# Substitutions in a minibinder against bacterial arsenate reductase

The starting design is a helical minibinder of 82 residues that lays its third and fourth helices against bacterial arsenate reductase. All structures and binding outcomes here are computed predictions, and none has been measured.

Target sequence: MSDITIYHNPRCSKSRATLALLQERGVSPAIVLYLDDPPDARELTDLLRKLGMRATQLVRRGEADYKAGGLDRESSDEQVLAAMAKHPKLIERPIVVRGERAVLGRPPENVLALLGE

Starting binder: SLRNLFAETKEKIKERNVDKVVELLKEIYKILEEKGIPKVENYMKYIKYLIKELEKDPPEEDLEEYFSDVSQVLDDIDFELF

The predicted pose of the binder on its target:
């Protein structure tokens, strides 16, 4: 259908709602189960660029791995990115990619911007 | 204060008081809307989504995830503002 990829967590309700919204619009995205197949630092850098986000805007700071990984307010973008690559639970989800653009499905309706709506 | 509301919301999450969590999120939303701070607009949009989902009386397994998401979005706002 189109070159759309979703970085998906099936246990996350907003990730499921985002996938459902894409399917409702006739899109069959490529599904990356990023907890099983985690993006490395290079892939995360590309995702952040496409999202227009800094690493601190994508990290889940409420996860146990955030403090356990030594992260705090003083951590650099590089430190946060490295932590997300090492501990994929730290990666906010879902991320939906279309070509050189990406959105975070938080809320799920953000995905509509990728569809030209 | 806004940070006091964040702390109270997290307390009501621990108490599993869904109605009070929704009430506090609505109060937080109003305060943020009145301040008009562009860098938290995406988080406000997500708070509005979470309020709507919580008002649907979600099943227990989804409720835990919504509570986690509430706590995380409040942490994100705190990080941006303070």
């Amino acid at each position: 259908m189109s070159d759309i990829t979703i970085y998906h967590n099936p246990r996350c309700s907003k990730s499921r709602a985002t996938l459902a919204l894409l399917q409702e619009r006739g899109v069959s995205p490529a599904i990356v189960l990023y907890l099983d197949d985690p993006p490395d630092a290079r892939e995360l850098t590309d995702l952040l660029r496409k999202l227009g986000m800094r690493a601190t805007q994508l990290v889940r700071r409420g996860e146990a791995d955030y403090k356990a990984g030594g992260l705090d307010r003083e951590s650099s973008d590089e430190q946060v990115l490295a932590a997300m690559a090492k501990h994929p639970k730290l990666i906010e989800r879902p991320i939906v990619v279309r070509g050189e653009r990406a959105v975070l499905g938080r809320p799920p309706e953000n995905v509509l911007a990728l569809l030209g709506e | 204060s806004l940070r006091n509301l964040f702390a109270e919301t997290k307390e009501k999450i621990k108490e599993r008081n869904v109605d009070k969590v929704v009430e506090l999120l609505k109060e937080i939303y109003k305060i943020l809307e009145e301040k008009g701070i562009p860098k938290v607009e995406n988080y406000m949009k997500y708070i509005k989504y979470l309020i709507k989902e919580l008002e649907k009386d979600p099943p227990e397994e989804d409720l835990e995830e919504y509570f986690s998401d509430v706590s995380q979005v409040l942490d994100d706002i705190d990080f941006e503002l303070f």

On helix 3, the binder's Tyr43, Lys45, Tyr46 and Tyr49 cover the target's Arg106, Pro107 and Pro108. Helix 4 meets a positively charged surface, where the binder's Asp62, Glu65, Asp69 and Asp76 form salt bridges to the target's Lys14, Arg16, Arg61, Arg93 and Arg106. Farther along, binder Phe79 rests against target Thr56, Arg61 and Arg73.

Each mutant below alters the binder, starting from the best design so far.

## Mutant 1: arginine in place of Tyr46

Tyr46, on helix 3, lies against the target's Lys14, Arg106 and Pro107. Introducing arginine sharply lowers predicted affinity, and the starting design stays. The mutant cannot be placed reliably on the target. A likely reason is that it trades an aromatic ring for a positive charge among positive neighbours.

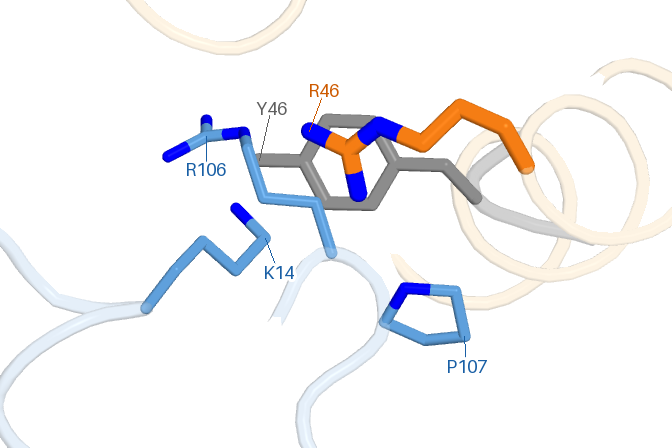
Arginine in place of Tyr46, with the old side chain gray, the new one orange, and target Lys14, Arg106 and Pro107 blue. Each close-up shows one of several predicted models, with close polar atoms joined by dashes; the text counts only contacts that most of the models share.

## Mutant 2: threonine in place of Gln72

Gln72, on helix 4, leans on target Arg60. Once threonine is in the sequence, predicted affinity is lower, so glutamine stays. Threonine still touches Arg60 and hydrogen bonds to the backbone of target Gly62. However, binder Tyr46 leaves target Pro107 and binder Phe79 leaves target Thr56, losses that may outweigh the new bond.

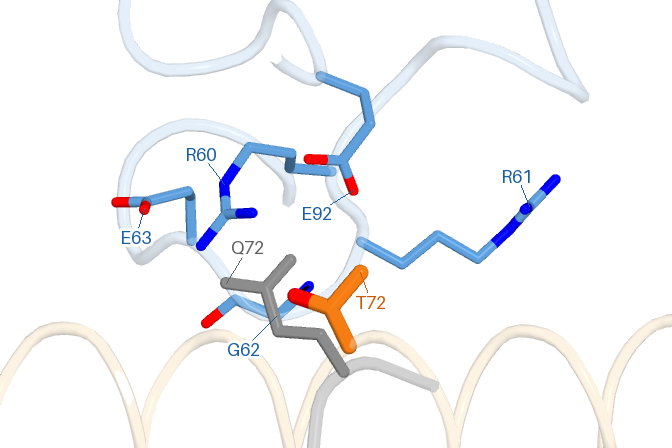
Threonine in place of Gln72, near target Arg60, Arg61 and Gly62.

## Mutant 3: lysine in place of Glu65

Glu65, on helix 4, touches the target's Cys12, hydrogen bonds to its Ser13 backbone and forms a salt bridge with its Arg93. If lysine goes in, the starting design is expected to remain much the better binder. No dependable arrangement emerges, probably because reversing the charge repels Arg93 and removes a hydrogen bond acceptor.

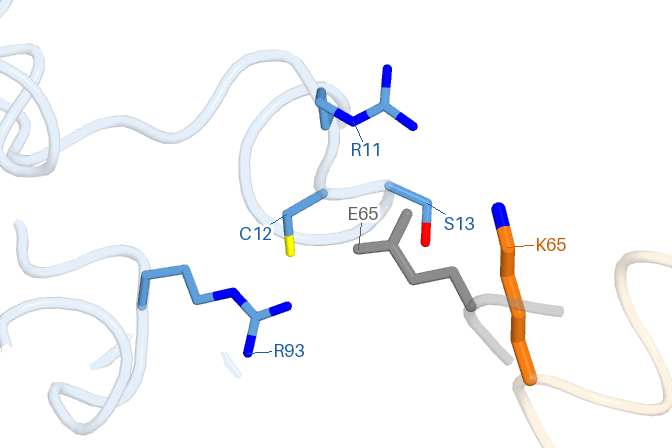
Lysine in place of Glu65, near target Cys12, Ser13 and Arg93.

## Mutant 4: aspartate in place of Glu65

The same glutamate, beside target Cys12, Ser13 and Arg93, is now shortened by one carbon. Predicted affinity improves, and this becomes the best design so far. Asp65 keeps the salt bridge and backbone hydrogen bond, and adds a bond to the Ser13 side chain. The shorter reach seems to position the carboxylate better.

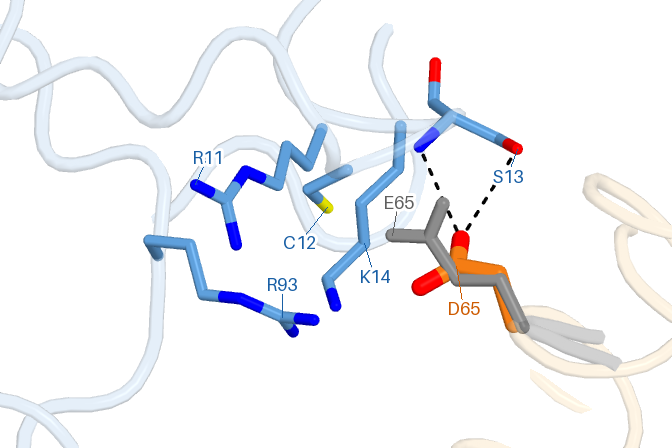
Aspartate in place of Glu65, near target Cys12, Ser13 and Arg93.

## Mutant 5: tryptophan in place of Asp62, glutamate in place of Gln72 and Asp78

On helix 4 of the updated binder, Asp62 pairs with target Arg16 and Asp78 with target Arg73. Gln72 lies along the target's loop from Arg60 to Gly62, hydrogen bonding to its backbone. The predicted consequence for complex formation is a large loss, and the set is dropped.

Trp62 finds no stable partner, and Glu78 only grazes Arg73. Glu72 pairs with Arg60 but approaches the target's negative Glu92. Binder Asp65 and Asp69 also lose salt bridges. No single substitution can be blamed.

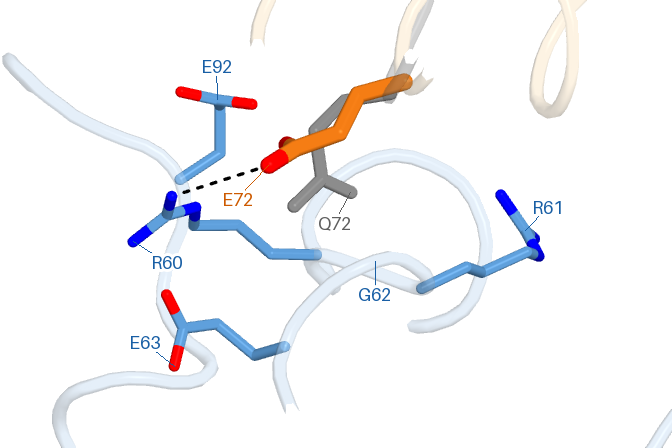
Glutamate in place of Gln72, near target Arg60, Gly62 and Glu92.

## Mutant 6: proline in place of Asp76

Asp76, on helix 4, forms salt bridges with target Arg61 and Arg106. Introducing proline greatly lowers predicted affinity, so aspartate stays. The mutant's position on the target is uncertain. Proline removes the charge and tends to disrupt helices, and either effect could be responsible.

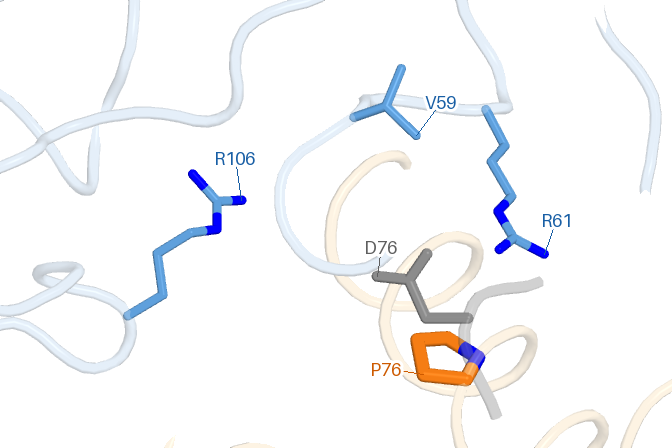
Proline in place of Asp76, near target Val59, Arg61 and Arg106.

## Mutant 7: alanine in place of Ile37, glutamate in place of Lys39, glutamine in place of Tyr46

Ile37, in a loop, and Lys39, on helix 3, make no lasting target contact, whereas Tyr46 touches target Lys14, Arg106 and Pro107. Once these substitutions are in, computed affinity is far lower, and none is kept.

Ala37 and Glu39 remain unengaged, and Gln46 retains only Arg106. Other contacts rearrange, with binder Asp65 losing target Arg93. The missing ring is a plausible cause, though this mutant does not isolate it.

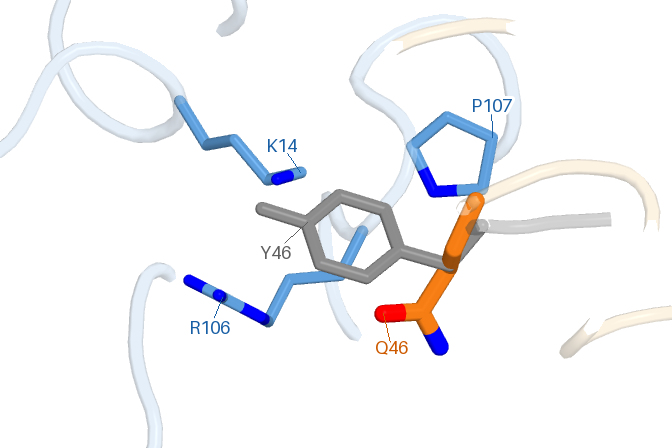
Glutamine in place of Tyr46, near target Lys14, Arg106 and Pro107.

## Mutant 8: tyrosine in place of Lys45, glutamine in place of Tyr46, tryptophan in place of Asp76

Lys45 touches target Pro107 and hydrogen bonds to target Asn110. Tyr46 covers the adjoining patch, and Asp76 bridges target Arg61 and Arg106. If these substitutions go ahead, the best design so far is predicted to remain far stronger. The mutant has no trustworthy placement, perhaps because both contacting helices lose support at once.

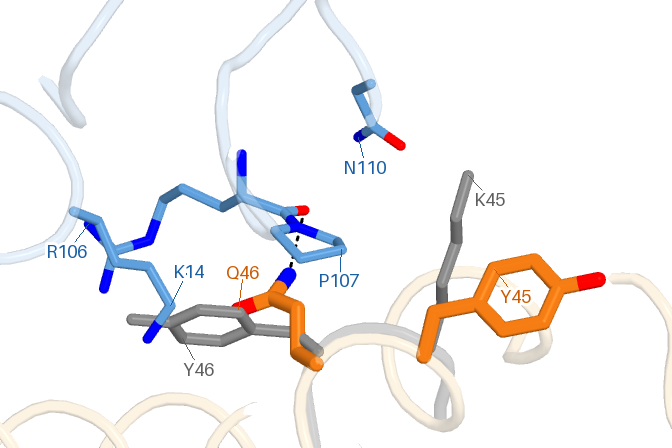
Glutamine in place of Tyr46 and tyrosine in place of Lys45, near target Lys14, Arg106, Pro107 and Asn110.

## Mutant 9: tyrosine in place of Asp76

A neutral ring replaces the carboxylate that pairs with target Arg61 and Arg106. Modelled affinity is greatly diminished, so Asp76 stays. Tyr76 touches target Val59 and Glu92 and hydrogen bonds to both, but the arginine bridges are gone, as is the one from binder Asp65 to target Arg93. The new contacts apparently cannot replace charge pairing.

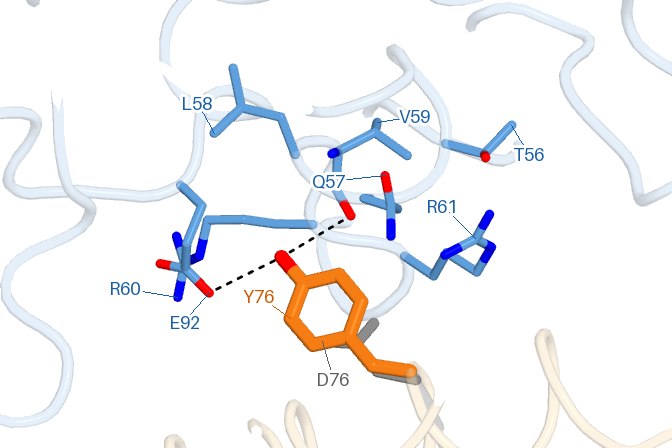
Tyrosine in place of Asp76, near target Val59, Arg61 and Glu92.

## Mutant 10: arginine in place of Tyr46

This substitution now comes alongside Asp65, with Tyr46 still resting on target Lys14, Arg106 and Pro107. The predicted effect on complex formation is a heavy loss, and tyrosine stays. Again no reliable bound structure appears, consistent with lost ring contacts and charge repulsion.

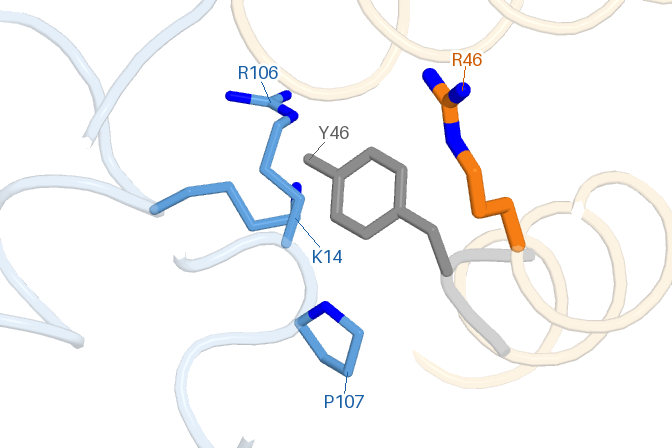
Arginine in place of Tyr46, near target Lys14, Arg106 and Pro107.

## Mutant 11: aspartate in place of Ser68, leucine in place of Asp75, asparagine in place of Phe82

On helix 4, Ser68 only brushes target Arg60, and Asp75 target Arg61 and Gly62. The terminal Phe82 just reaches target Arg73. Introducing these substitutions raises predicted affinity, and all three are carried forward.

Asp68 forms a salt bridge with Arg60, despite the target's negative Glu63 nearby. Leu75 settles against Arg61, a reminder that arginine offers a hydrocarbon stem as well as a charge. Asn82 makes a backbone hydrogen bond with Arg73. Any of these may contribute.

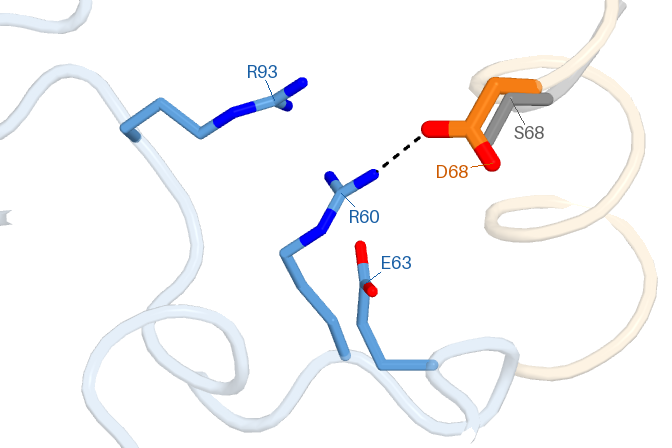
Aspartate in place of Ser68, near target Arg60, Glu63 and Arg93.

## Mutant 12: tyrosine in place of Asp76

In the updated binder, Asp76 still bridges target Arg61 and Arg106. Once tyrosine is in the sequence, expected affinity is much lower, and the mutant is discarded. Tyr76 again hydrogen bonds to the target's Val59 backbone and Glu92, while binder Asp65 loses target Arg93. The repetition suggests that position 76 needs its negative charge.

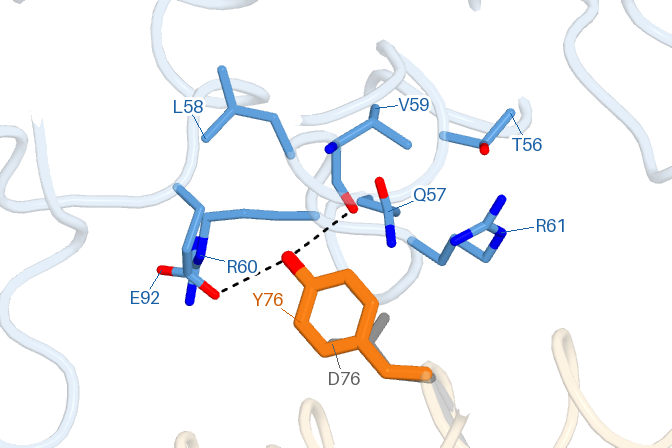
Tyrosine in place of Asp76, near target Val59, Arg61 and Glu92.

## Mutant 13: isoleucine in place of Val21

Val21, on helix 2, has no persistent contact with the target. If isoleucine goes in, the mutant is predicted to roughly match the best design so far, which keeps its valine. Ile21 is also off the interface, so its extra carbon probably matters little.

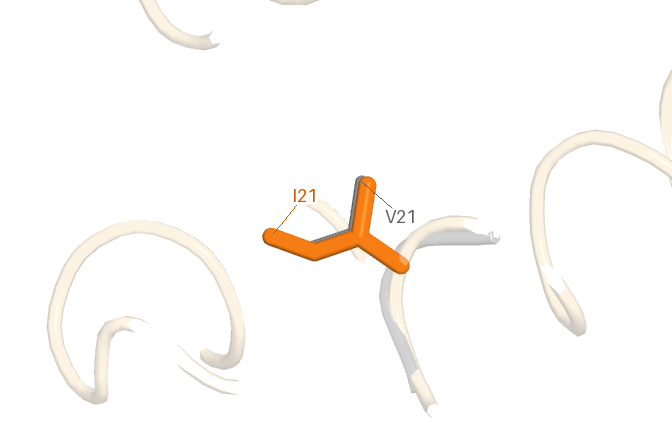
Isoleucine in place of Val21, with no target residue close enough to show.

## Mutant 14: arginine in place of Tyr46

With Asp68, Leu75 and Asn82 now in the binder, Tyr46 still meets target Lys14, Arg106 and Pro107. Predicted affinity with arginine is severely diminished, so tyrosine stays.

This time the contacts can be read. Arg46 pairs with target Glu92 but presses against the positive Arg106, while binder Asp65 and Asp69 both lose target Arg93. This supports the idea that a positive side chain suits the patch poorly.

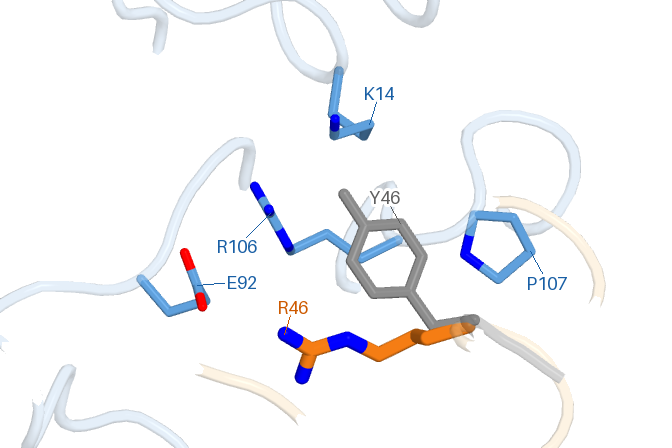
Arginine in place of Tyr46, near target Lys14, Glu92, Arg106 and Pro107.

## Mutant 15: phenylalanine in place of Tyr46

This substitution removes only the hydroxyl from the ring lying on target Lys14, Arg106 and Pro107. The computed consequence for complex formation is a gain, and Phe46 joins the best design so far.

Phenylalanine touches the same residues, so the contacts do not explain the gain. Taken with the arginine and glutamine mutants, it suggests that the ring is what matters, while the hydroxyl may be costly to remove from water.

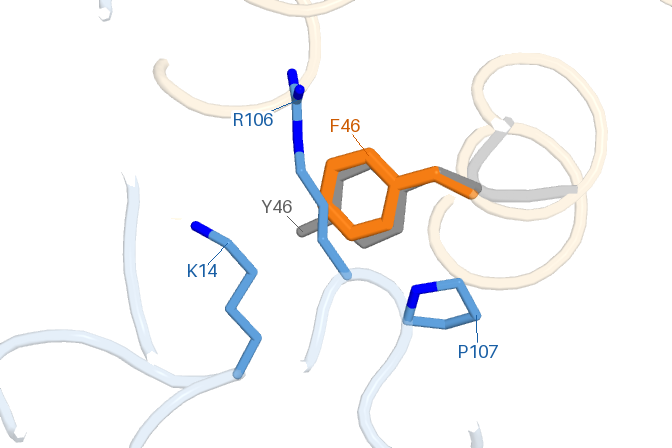
Phenylalanine in place of Tyr46, near target Lys14, Arg106 and Pro107.

## Mutant 16: glutamine in place of Asn42

Asn42, on helix 3, skims target Arg106. Introducing glutamine leaves predicted affinity about the same, and asparagine is retained. The longer amide also reaches target Met53 and Gln57, but all its contacts are glancing and probably add little.

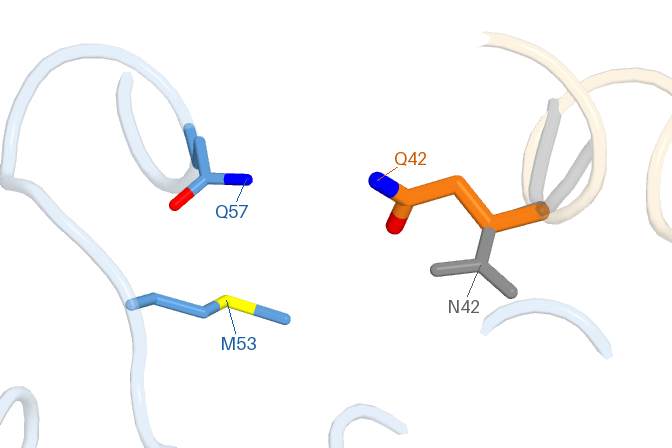
Glutamine in place of Asn42, near target Met53 and Gln57.

## Mutant 17: asparagine in place of Tyr66, phenylalanine in place of Val73, alanine in place of Asn82

On helix 4, Tyr66 rests on target Ser13 and Val73 grazes target Arg106. Asn82 now only brushes target Arg73. Once these substitutions are in, predicted affinity is lower, and none is kept.

Asn66 hydrogen bonds to target Lys14, Phe73 has no regular partner, and Ala82 lies against Arg73. Although new salt bridges form elsewhere, binder Asp76 loses Arg106 and binder Asp65 loses target Cys12. These losses may explain the decline, but the substitutions' effects cannot be separated.

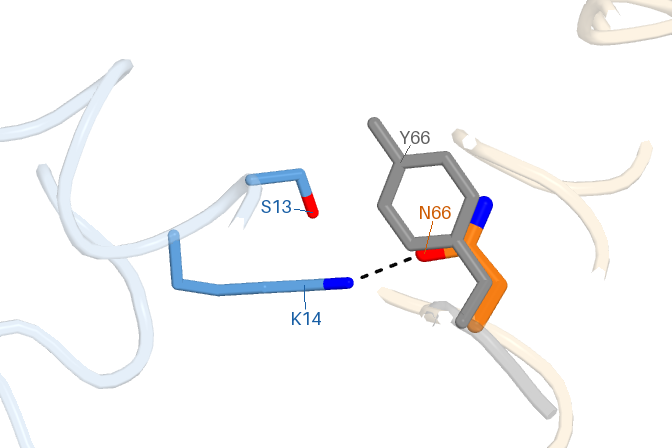
Asparagine in place of Tyr66, near target Ser13 and Lys14.

## The best design overall

The best design is mutant 15, which differs from the start by Phe46, Asp65, Asp68, Leu75 and Asn82. It is predicted to bind far better than the starting design, and its interface is modelled with confidence.

Final binder: SLRNLFAETKEKIKERNVDKVVELLKEIYKILEEKGIPKVENYMKFIKYLIKELEKDPPEEDLEDYFDDVSQVLLDIDFELN

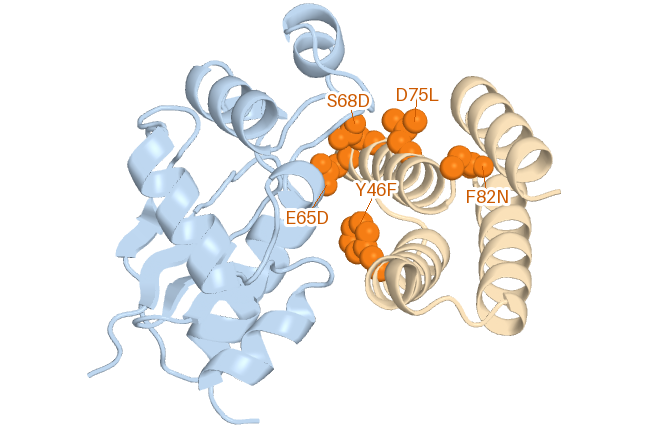
The whole final complex, with the target pale blue, the binder pale orange, and side chains that differ from the start as orange spheres.

## What this target wants from a binder

The predictions favor an acidic face on helix 4, with each carboxylate placed against a positive partner. Binder Asp65 and Asp69 share target Arg93, with Asp69 also reaching target Lys14. Binder Asp76 spans target Arg61 and Arg106, while Asp62 and Asp68 meet target Arg16 and Arg60, respectively. Single substitutions give the clearest support at binder positions 76 and 65, and at 65 length matters as well as charge.

On helix 3, they favor an aromatic ring at position 46, phenylalanine over tyrosine, against target Lys14, Arg106 and Pro107, flanked by the binder's Lys45 and Tyr49. Back on helix 4, glutamine is preferred to threonine at 72, Tyr66 covers target Ser13, and the nonpolar Leu75 and Phe79 lie against target Arg61.

The predictions argue against positive charge at binder positions 46 and 65, and against proline or a bulky neutral ring at 76. Conservative changes at 21 and 42 offer little. They also favor preserving the existing network, since several mutants gain a hydrogen bond or salt bridge yet fare worse while losing contacts elsewhere.